# Minibinder variants against a Sigma-70 family RNA polymerase sigma factor

The target is a Sigma-70 family RNA polymerase sigma factor from Gammaproteobacteria.

Target sequence: MFNLRKDEKLIEKALSGSQSSWITLVKRYEGLVYNYCLRMTFNSSDAMDLMQEVFLAVYRNLPAYRGDGKFKGWMMRIAANKTTDFLRARGRNPLHRADDVEEDSFHSHHSPENEYEAFADNRRIMAMLATLPEEQRLVVELKFFQHFTFEEISHQTGVAISTIKTRLYSALQKLKGQLEIQNVV

Starting binder sequence: MDLFDKYYNMDKSPAEGILKLMDDNPELTLEEIYGYAFEFYLAYGVTPKEYEELKKKAKEKFDKR

The two are predicted to dock like this:
């Protein structure tokens, strides 16, 4: 059963203290968030850690959600912010990242054990993105991998929406052309 | 409004999303529909083979109009 309109009811109930409504909301989105985290970290253990941080931040910031029917995008903006912080911390201290034998006691055992396992194609897409001018790559990444709307990208970057759309269109034409060259008709 | 945001759903296949996008937006050209299929290819992380299958399904539906 498919209930995007019921997100708002679940959110209202979770804000009123319903843990079961919060759990239902998490289960609805955990596959999307995990797959995003896996794509950004390329490591299943790191993806689960990042997903936990994302949902903790979503829970803490839930009262600030305006209830305008854009919960999925709002949540993924939080995910993008947590991803940036997570990757910076991992990159600066790879020794601690390499050893997780003595984790603390709350393991996130969660949810999506299945997978949208497309590691090879994610790497292909990322290699294609590397051929773009930096400003075009950023818009594609924020739009399609971090799930920001044009308005959110504009707010985050200070770039006008019309310019973001032009950059995205140009990027998509270049990416589509690269894929078509590999698949000559 | 961004049709990608409206029809992108990780709980459904990319094909279900594209076919519903086509049902709801009969004015779209095949080129525009293929553009959305490419956006889904990027966002879902599907294989190039799955991307070609997605375009094939969209074309079959388009040709039935």
């Amino acid at each position: 059963m498919f209930n995007l309109r019921k997100d708002e009811k679940l959110i209202e109930k979770a804000l009123s203290g319903s843990q079961s409504s919060w759990i239902t909301l998490v289960k609805r989105y955990e596959g999307l968030v995990y797959n995003y985290c896996l794509r950004m970290t390329f490591n299943s253990s790191d993806a689960m850690d990042l997903m936990q941080e994302v949902f903790l931040a979503v829970y803490r910031n839930l009262p600030a959600y305006r209830g305008d029917g854009k919960f999925k995008g709002w949540m993924m903006r939080i995910a993008a912010n947590k991803t940036t912080d997570f990757l910076r911390a991992r990159g600066r201290n790879p020794l601690h990242r390499a050893d997780d034998v003595e984790e603390d006691s709350f393991h996130s055992h969660h949810s999506p054990e299945n997978e949208y396992e497309a590691f090879a194609d994610n790497r292909r897409i990322m290699a294609m993105l590397a051929t773009l001018p930096e400003e075009q790559r950023l818009v594609v990444e924020l739009k399609f991998f971090q799930h920001f709307t044009f308005e959110e990208i504009s707010h985050q970057t200070g770039v006008a929406i019309s310019t973001i759309k032009t950059r995205l269109y140009s990027a998509l034409q270049k990416l589509k052309g690269q894929l078509e060259i590999q698949n000559v008709v | 409004m961004d049709l990608f945001d409206k029809y992108y759903n990780m709980d459904k296949s990319p094909a279900e999303g594209i076919l519903k996008l086509m049902d709801d937006n009969p004015e779209l050209t095949l080129e525009e529909i293929y553009g959305y299929a490419f956006e889904f290819y990027l966002a879902y992380g599907v294989t190039p083979k799955e991307y070609e299958e997605l375009k094939k399904k969209a074309k079959e539906k388009f040709d039935k109009r």

The structures and binding effects described here, however plausible, are computed predictions and have not been measured.

## F4Y and A43V

The binder mutations F4Y and A43V are predicted to be severely damaging relative to the starting design, which remains the incumbent, or best design so far. Binder F4 originally rests against target K143 and F144, and binder A43 also meets F144. The variant cannot be placed reliably on the target. An added hydroxyl and a branched side chain may crowd the same target ring, although their effects cannot be separated.

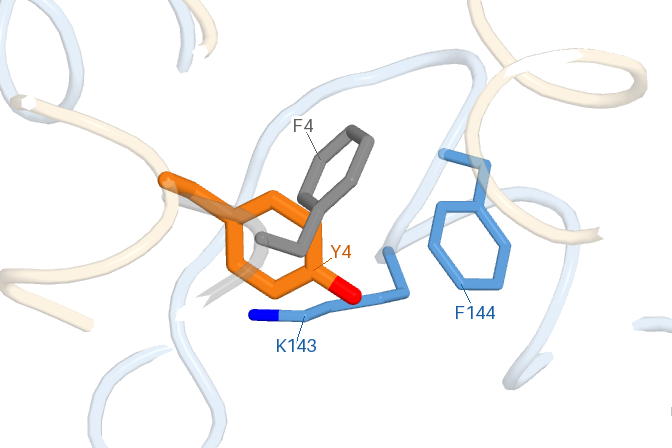
F4Y overlaid on the incumbent's pose near target K143 and F144, with the old side chain gray, the new one orange and target residues blue. Throughout, dashed lines are the polar contacts of just the one model drawn; only those that persist from model to model count as bonds in the text.

## Y8E and Y41F

With Y8E and Y41F, the design is far less likely to bind, by the model. In the incumbent, binder Y8 lies against target H147, and binder Y41 against target I125 and L179. No dependable complex emerges for the variant. Y41F removes only a hydroxyl, whereas Y8E trades a ring for a charge, making it the likelier cause on chemical grounds.

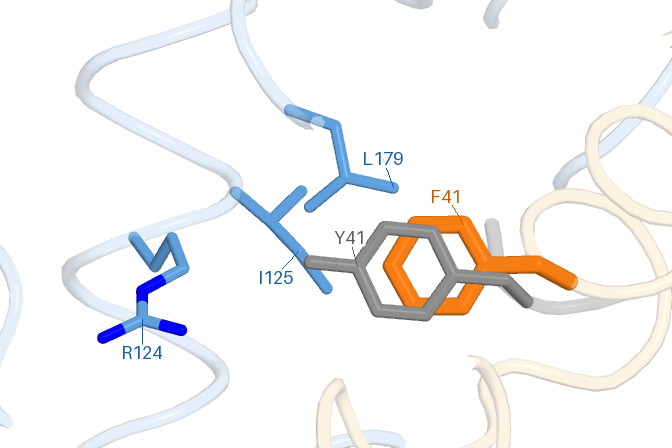
Y41F with target R124, I125 and L179.

## L42F and T47F

The pair L42F and T47F is expected to hurt. Binder L42 contacts target I125 and F144, and the larger F42 additionally reaches M128, L129, V140, F145 and L175. In the binder loop, F47 leans on target D121, which threonine only grazes. However, the binder shifts and its Y41 loses target I125. The added bulk may displace neighbouring side chains, so broader contact need not mean a better fit.

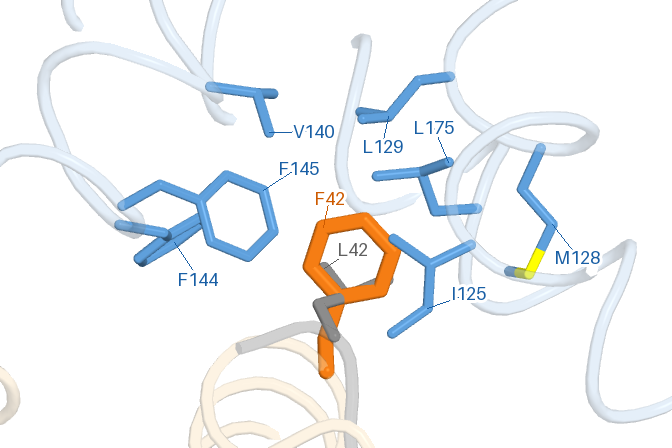
L42F among target I125, M128, L129, V140, F144, F145 and L175.

## F4Y and Y41L

Combining F4Y with Y41L is predicted to be highly damaging. The contacts at stake join binder F4 to target K143 and F144, and binder Y41 to target I125 and L179. The variant has no trustworthy bound arrangement. This second setback with F4Y casts suspicion on the hydroxyl, but leucine may also be too short to replace the ring at position 41.

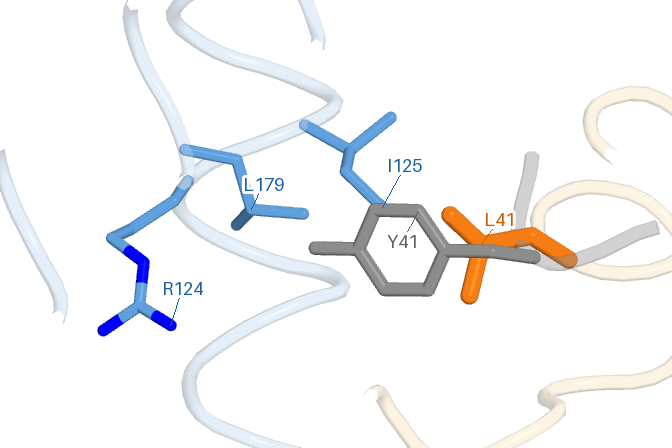
Y41L beside target R124, I125 and L179.

## D2M, M10R and Y51F

The variant carrying D2M, M10R and Y51F is much less likely to bind, by the model. Binder D2 normally forms a salt bridge with target K143 and touches F150, while binder M10 and Y51 meet target L32 and L179, respectively. Methionine cannot keep the salt bridge, and arginine brings charge to a hydrophobic contact. Either could matter, but the variant's placement is too uncertain to tell.

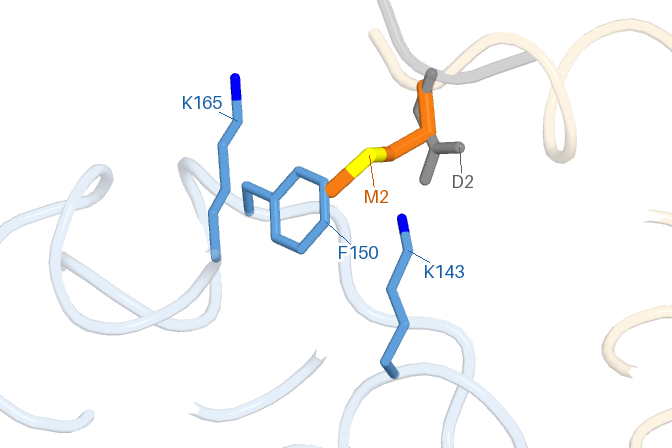
D2M overlaid on the incumbent's pose, with target K143, F150 and K165.

## M10E and E39M

Together, M10E and E39M are expected to hurt. Binder M39 retains the glutamate's contacts with target F144 and L172, but binder E10 gives up target L32 without finding a stable partner, and the binder moves. Losing that hydrophobic contact is the most visible explanation, though E39M may contribute.

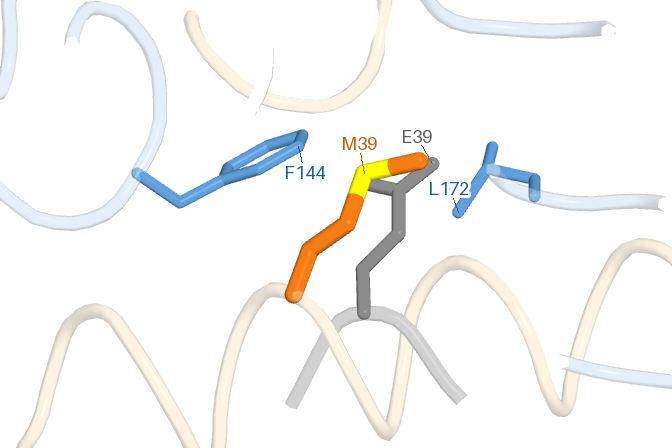
E39M with target F144 and L172.

## M10L, F38M and Y41V

The mutations M10L, F38M and Y41V are predicted to be very damaging. In the incumbent's third helix, F38 lies along target L172, L175, K176 and L179, and Y41 spans target I125 and L179. Binder M10 touches target L32. The variant finds no convincing position. All the replacements are hydrophobic, which suggests that this surface also demands size and shape, probably those of the lost rings.

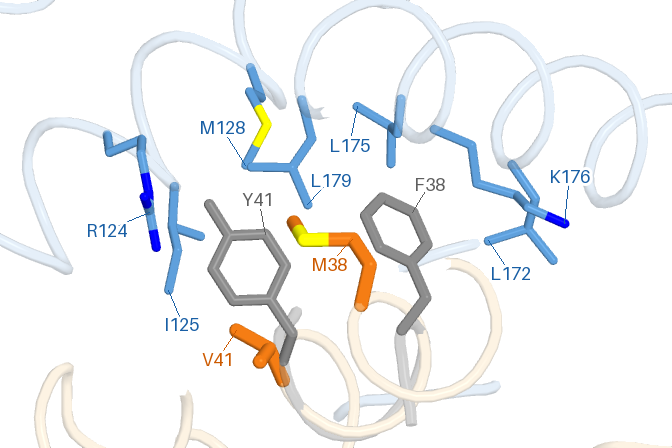
F38M and Y41V with target residues including I125, L172, L175, K176 and L179.

## Y44E and G45E

Introducing Y44E and G45E makes the design less likely to bind, by the model. Neither original binder residue has a lasting target contact, and the variant's placement is unreliable, so contacts do not explain the result. Adjacent negative charges might disturb the end of the third helix and the following loop.

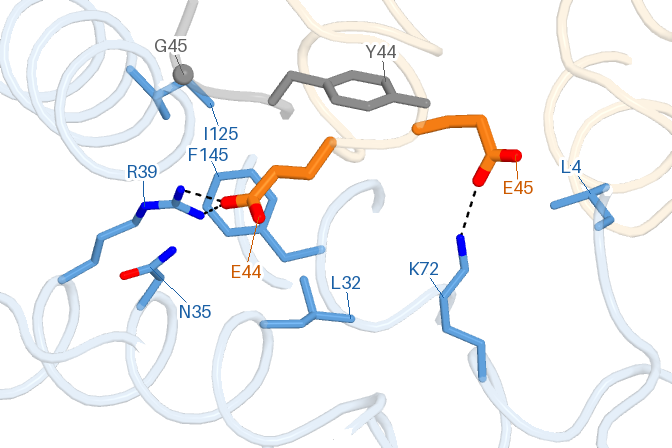
Y44E and G45E with target residues including L32, N35, R39 and F145.

## Y8F and N9S

Y8F with N9S is predicted to be tolerated, leaving the variant about level with the incumbent, which is retained. Binder F8 still rests on target H147, and binder position 9 has no persistent partner before or after. The binder shifts, bringing its M10 against H147 as well. A ring without the hydroxyl appears sufficient at position 8 in this setting.

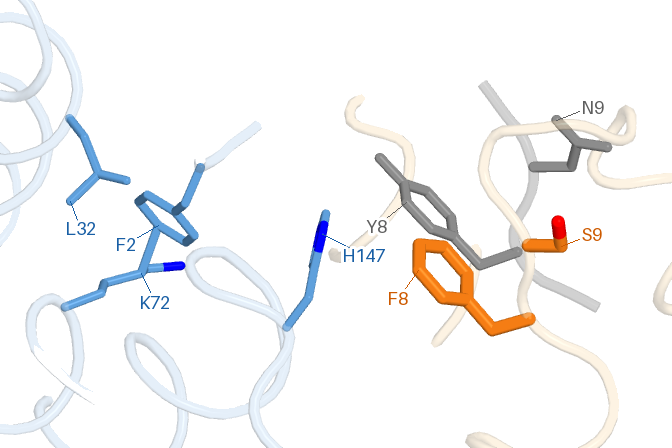
Y8F and N9S with target F2, L32, K72 and H147.

## D2V, F38M and P48D

The combination of D2V, F38M and P48D is expected to hurt greatly. No credible complex is obtained, and each mutation has a plausible cost. Valine cannot form binder D2's salt bridge with target K143, and methionine lacks the ring that covers target L172, L175, K176 and L179. Aspartate introduces a negative charge where binder P48 meets the likewise acidic target D121.

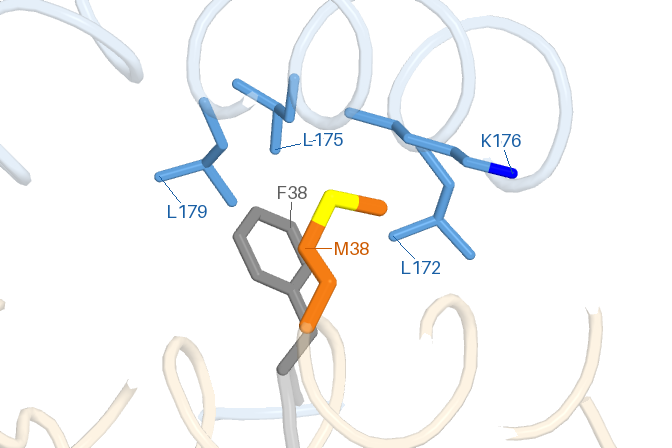
F38M with target L172, L175, K176 and L179.

## F4P, F38R and L42A

By the model, F4P, F38R and L42A leave the design far less likely to bind. Binder F4 and L42 ordinarily share target F144, while binder F38 covers the leucine-rich stretch around target L175. The variant has no well-defined placement. Proline may distort the first helix, arginine may bury a charge, and alanine may leave a gap beside target I125 and F144.

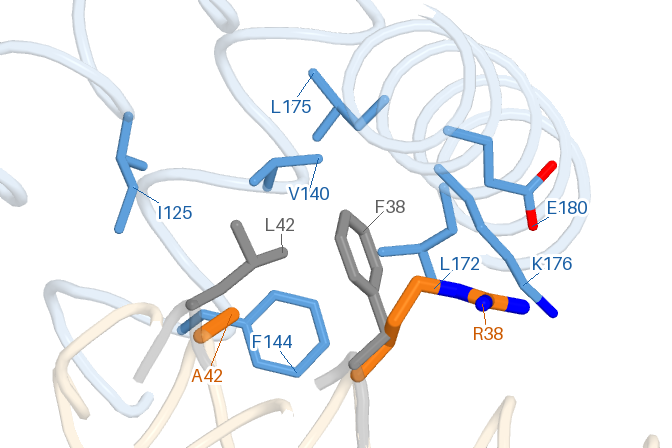
F38R and L42A overlaid on the incumbent's pose, with target residues including I125, F144, L172 and L175.

## M10F, D11S and E39Q

The set M10F, D11S and E39Q is predicted to be damaging. Binder Q39 preserves the contacts with target F144 and L172, and binder position 11 has no regular partner in either form. The binder moves, and its F10 fails to keep methionine's contact with target L32. As with M10E, that loss may be responsible, although here the replacement is hydrophobic.

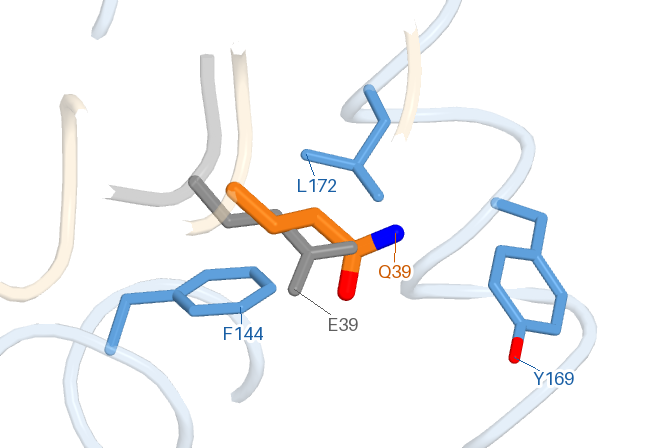
E39Q with target F144, Y169 and L172.

## Y41F and G45Q

The pair Y41F and G45Q is predicted to be advantageous, and both mutations are carried forward in a new incumbent. Binder F41 keeps tyrosine's contacts with target I125 and L179, while binder Q45 reaches target F145 from a previously unengaged loop position. The binder shifts, and its P48 gains target L179. Phenylalanine may better suit its aliphatic partners, and glutamine supplies a side chain that glycine lacks, but neither effect is isolated.

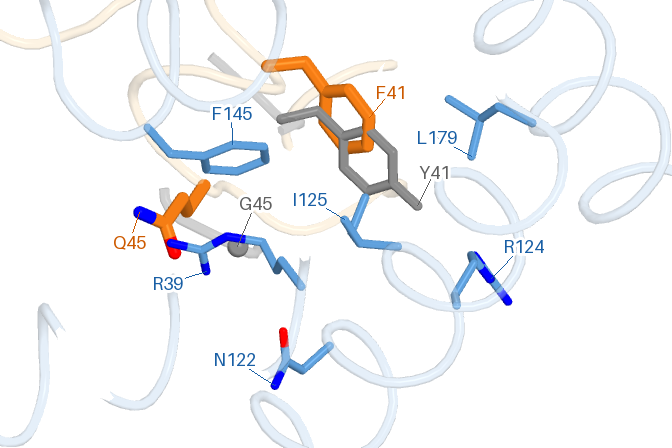
Y41F and G45Q with target residues including I125, F145 and L179.

## D5L, F41L and L42Y

Applied to the new incumbent, D5L, F41L and L42Y are expected to hurt badly. The variant cannot be positioned with confidence. D5L removes the charge that pairs with target K143, F41L removes the ring against target I125 and L179, and L42Y puts a larger, more polar group beside target F144. Any of these could account for the decline.

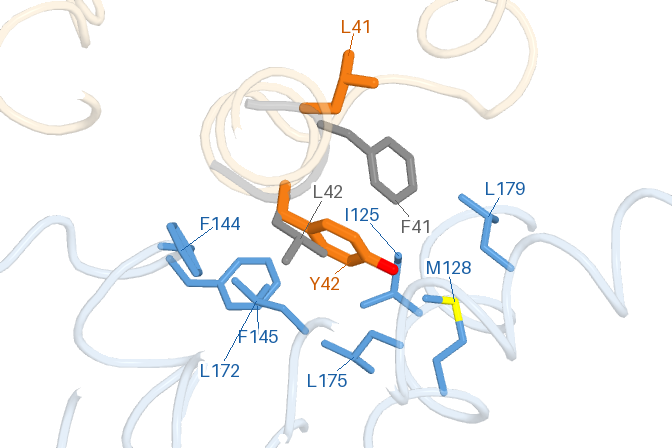
L42Y and F41L overlaid on the incumbent's pose, with target residues including I125, F144, F145 and L179.

## E39A, A43I and E52R

A variant with E39A, A43I and E52R is much less likely to bind, by the model. In the incumbent, E39 contacts target F144 and L172, A43 sits against target F144, and E52 only brushes target N183. The variant's bound geometry is unresolved. Shortening residue 39 may remove useful surface, while isoleucine at 43, like valine earlier, may be too bulky.

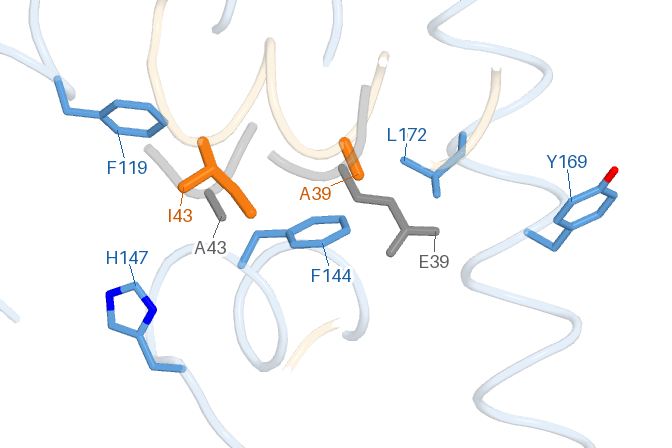
E39A and A43I with target F119, F144, H147, Y169 and L172.

## D2A and F41Y

D2A together with the reversion F41Y is predicted to be damaging. Binder A2 loses both the salt bridge to target K143 and the contact with F150. Binder Y41 still meets target I125 and L179, but binder P48 parts from L179. New contacts from binder M1 to target K165, L168 and L172 apparently do not compensate. The missing charge pair is a likely cost, possibly compounded by the restored hydroxyl.

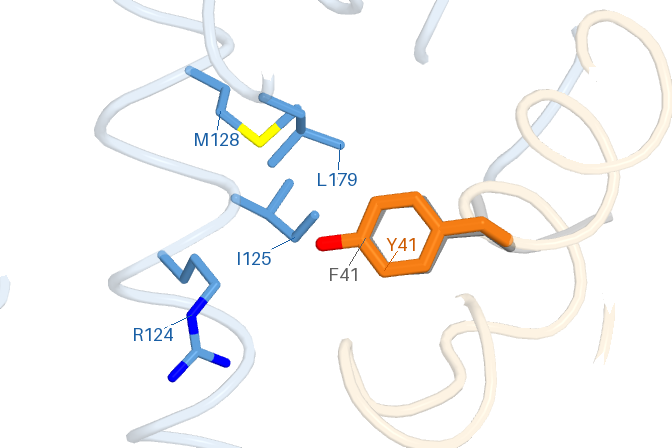
F41Y with target R124, I125, M128 and L179.

## F4W, A43L and T47N

The mutations F4W, A43L and T47N are expected to hurt severely. Binder F4 and A43 both adjoin target F144 in the incumbent, and binder T47 now rests on target D121. The variant yields no reliable complex. As with F4Y and A43V, enlarging both side chains around F144 may prevent a close approach, though a role for T47N cannot be excluded.

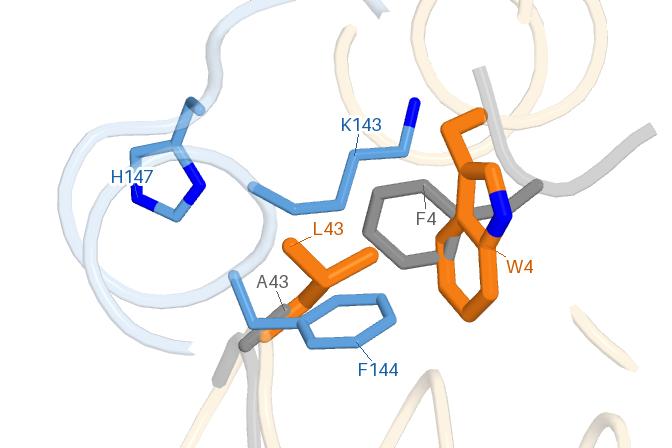
F4W and A43L overlaid on the incumbent's pose, with target K143, F144 and H147.

## D11S, E39Q and P48I

The set D11S, E39Q and P48I is expected to help, and all three mutations join the incumbent. Binder I48 keeps proline's contacts with target D121, R124 and L179 and adds a backbone hydrogen bond to D121, plausibly through the amide hydrogen that proline lacks. Binder Q39 stays against target F144 and L172, binder S11 remains unengaged, and binder T47 loses target D121. Because D11S and E39Q also appear in an unfavorable variant, P48I is the likeliest contributor. That comparison does not isolate it, since the earlier variant carries M10F and has a different parent.

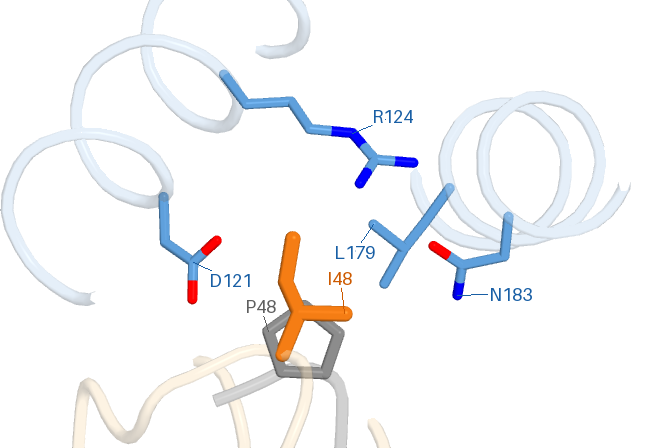
P48I with target D121, R124, L179 and N183.

## D11S, E39Q, Y41F, G45Q and P48I combined

The best design overall carries D11S, E39Q, Y41F, G45Q and P48I. By the model, it is far more likely to bind than the starting design, and its interface is predicted with confidence.

Final binder sequence: MDLFDKYYNMSKSPAEGILKLMDDNPELTLEEIYGYAFQFFLAYQVTIKEYEELKKKAKEKFDKR

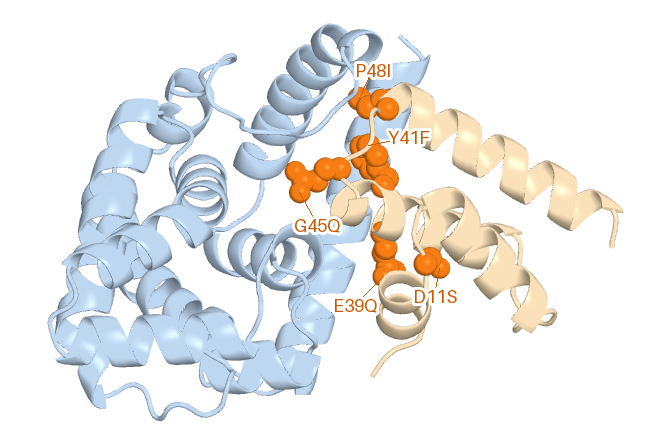
The final complex, with the target pale blue, the binder pale orange and side chains that differ from the start shown as orange spheres.

The predictions favor a closely fitted, largely hydrophobic face on the binder's third helix. Rings at binder positions 38 and 41 cover target I125 and the stretch from L172 to L179, supported by binder Y51. Binder F4, L42 and a small A43 surround target F144, joined by a long side chain such as glutamine at position 39.

Around this core, the favored binder has aspartates at positions 2 and 5 to pair with target K143. It also has a ring at position 8 against target H147, where the final tyrosine forms a hydrogen bond too. Binder Q45 reaches target F145, and binder I48 combines side-chain contact with a backbone hydrogen bond to target D121. Keeping binder M10 appears prudent, since every variant replacing it fares worse, although it is not among the final contacts.

The predictions disfavor extra bulk at binder positions 4, 42 and 43, loss of the rings at 4, 8, 38 or 41, and removal of the charges at 2 and 5. Every variant combines mutations, so each of these preferences is an inference about a position that is never tested alone.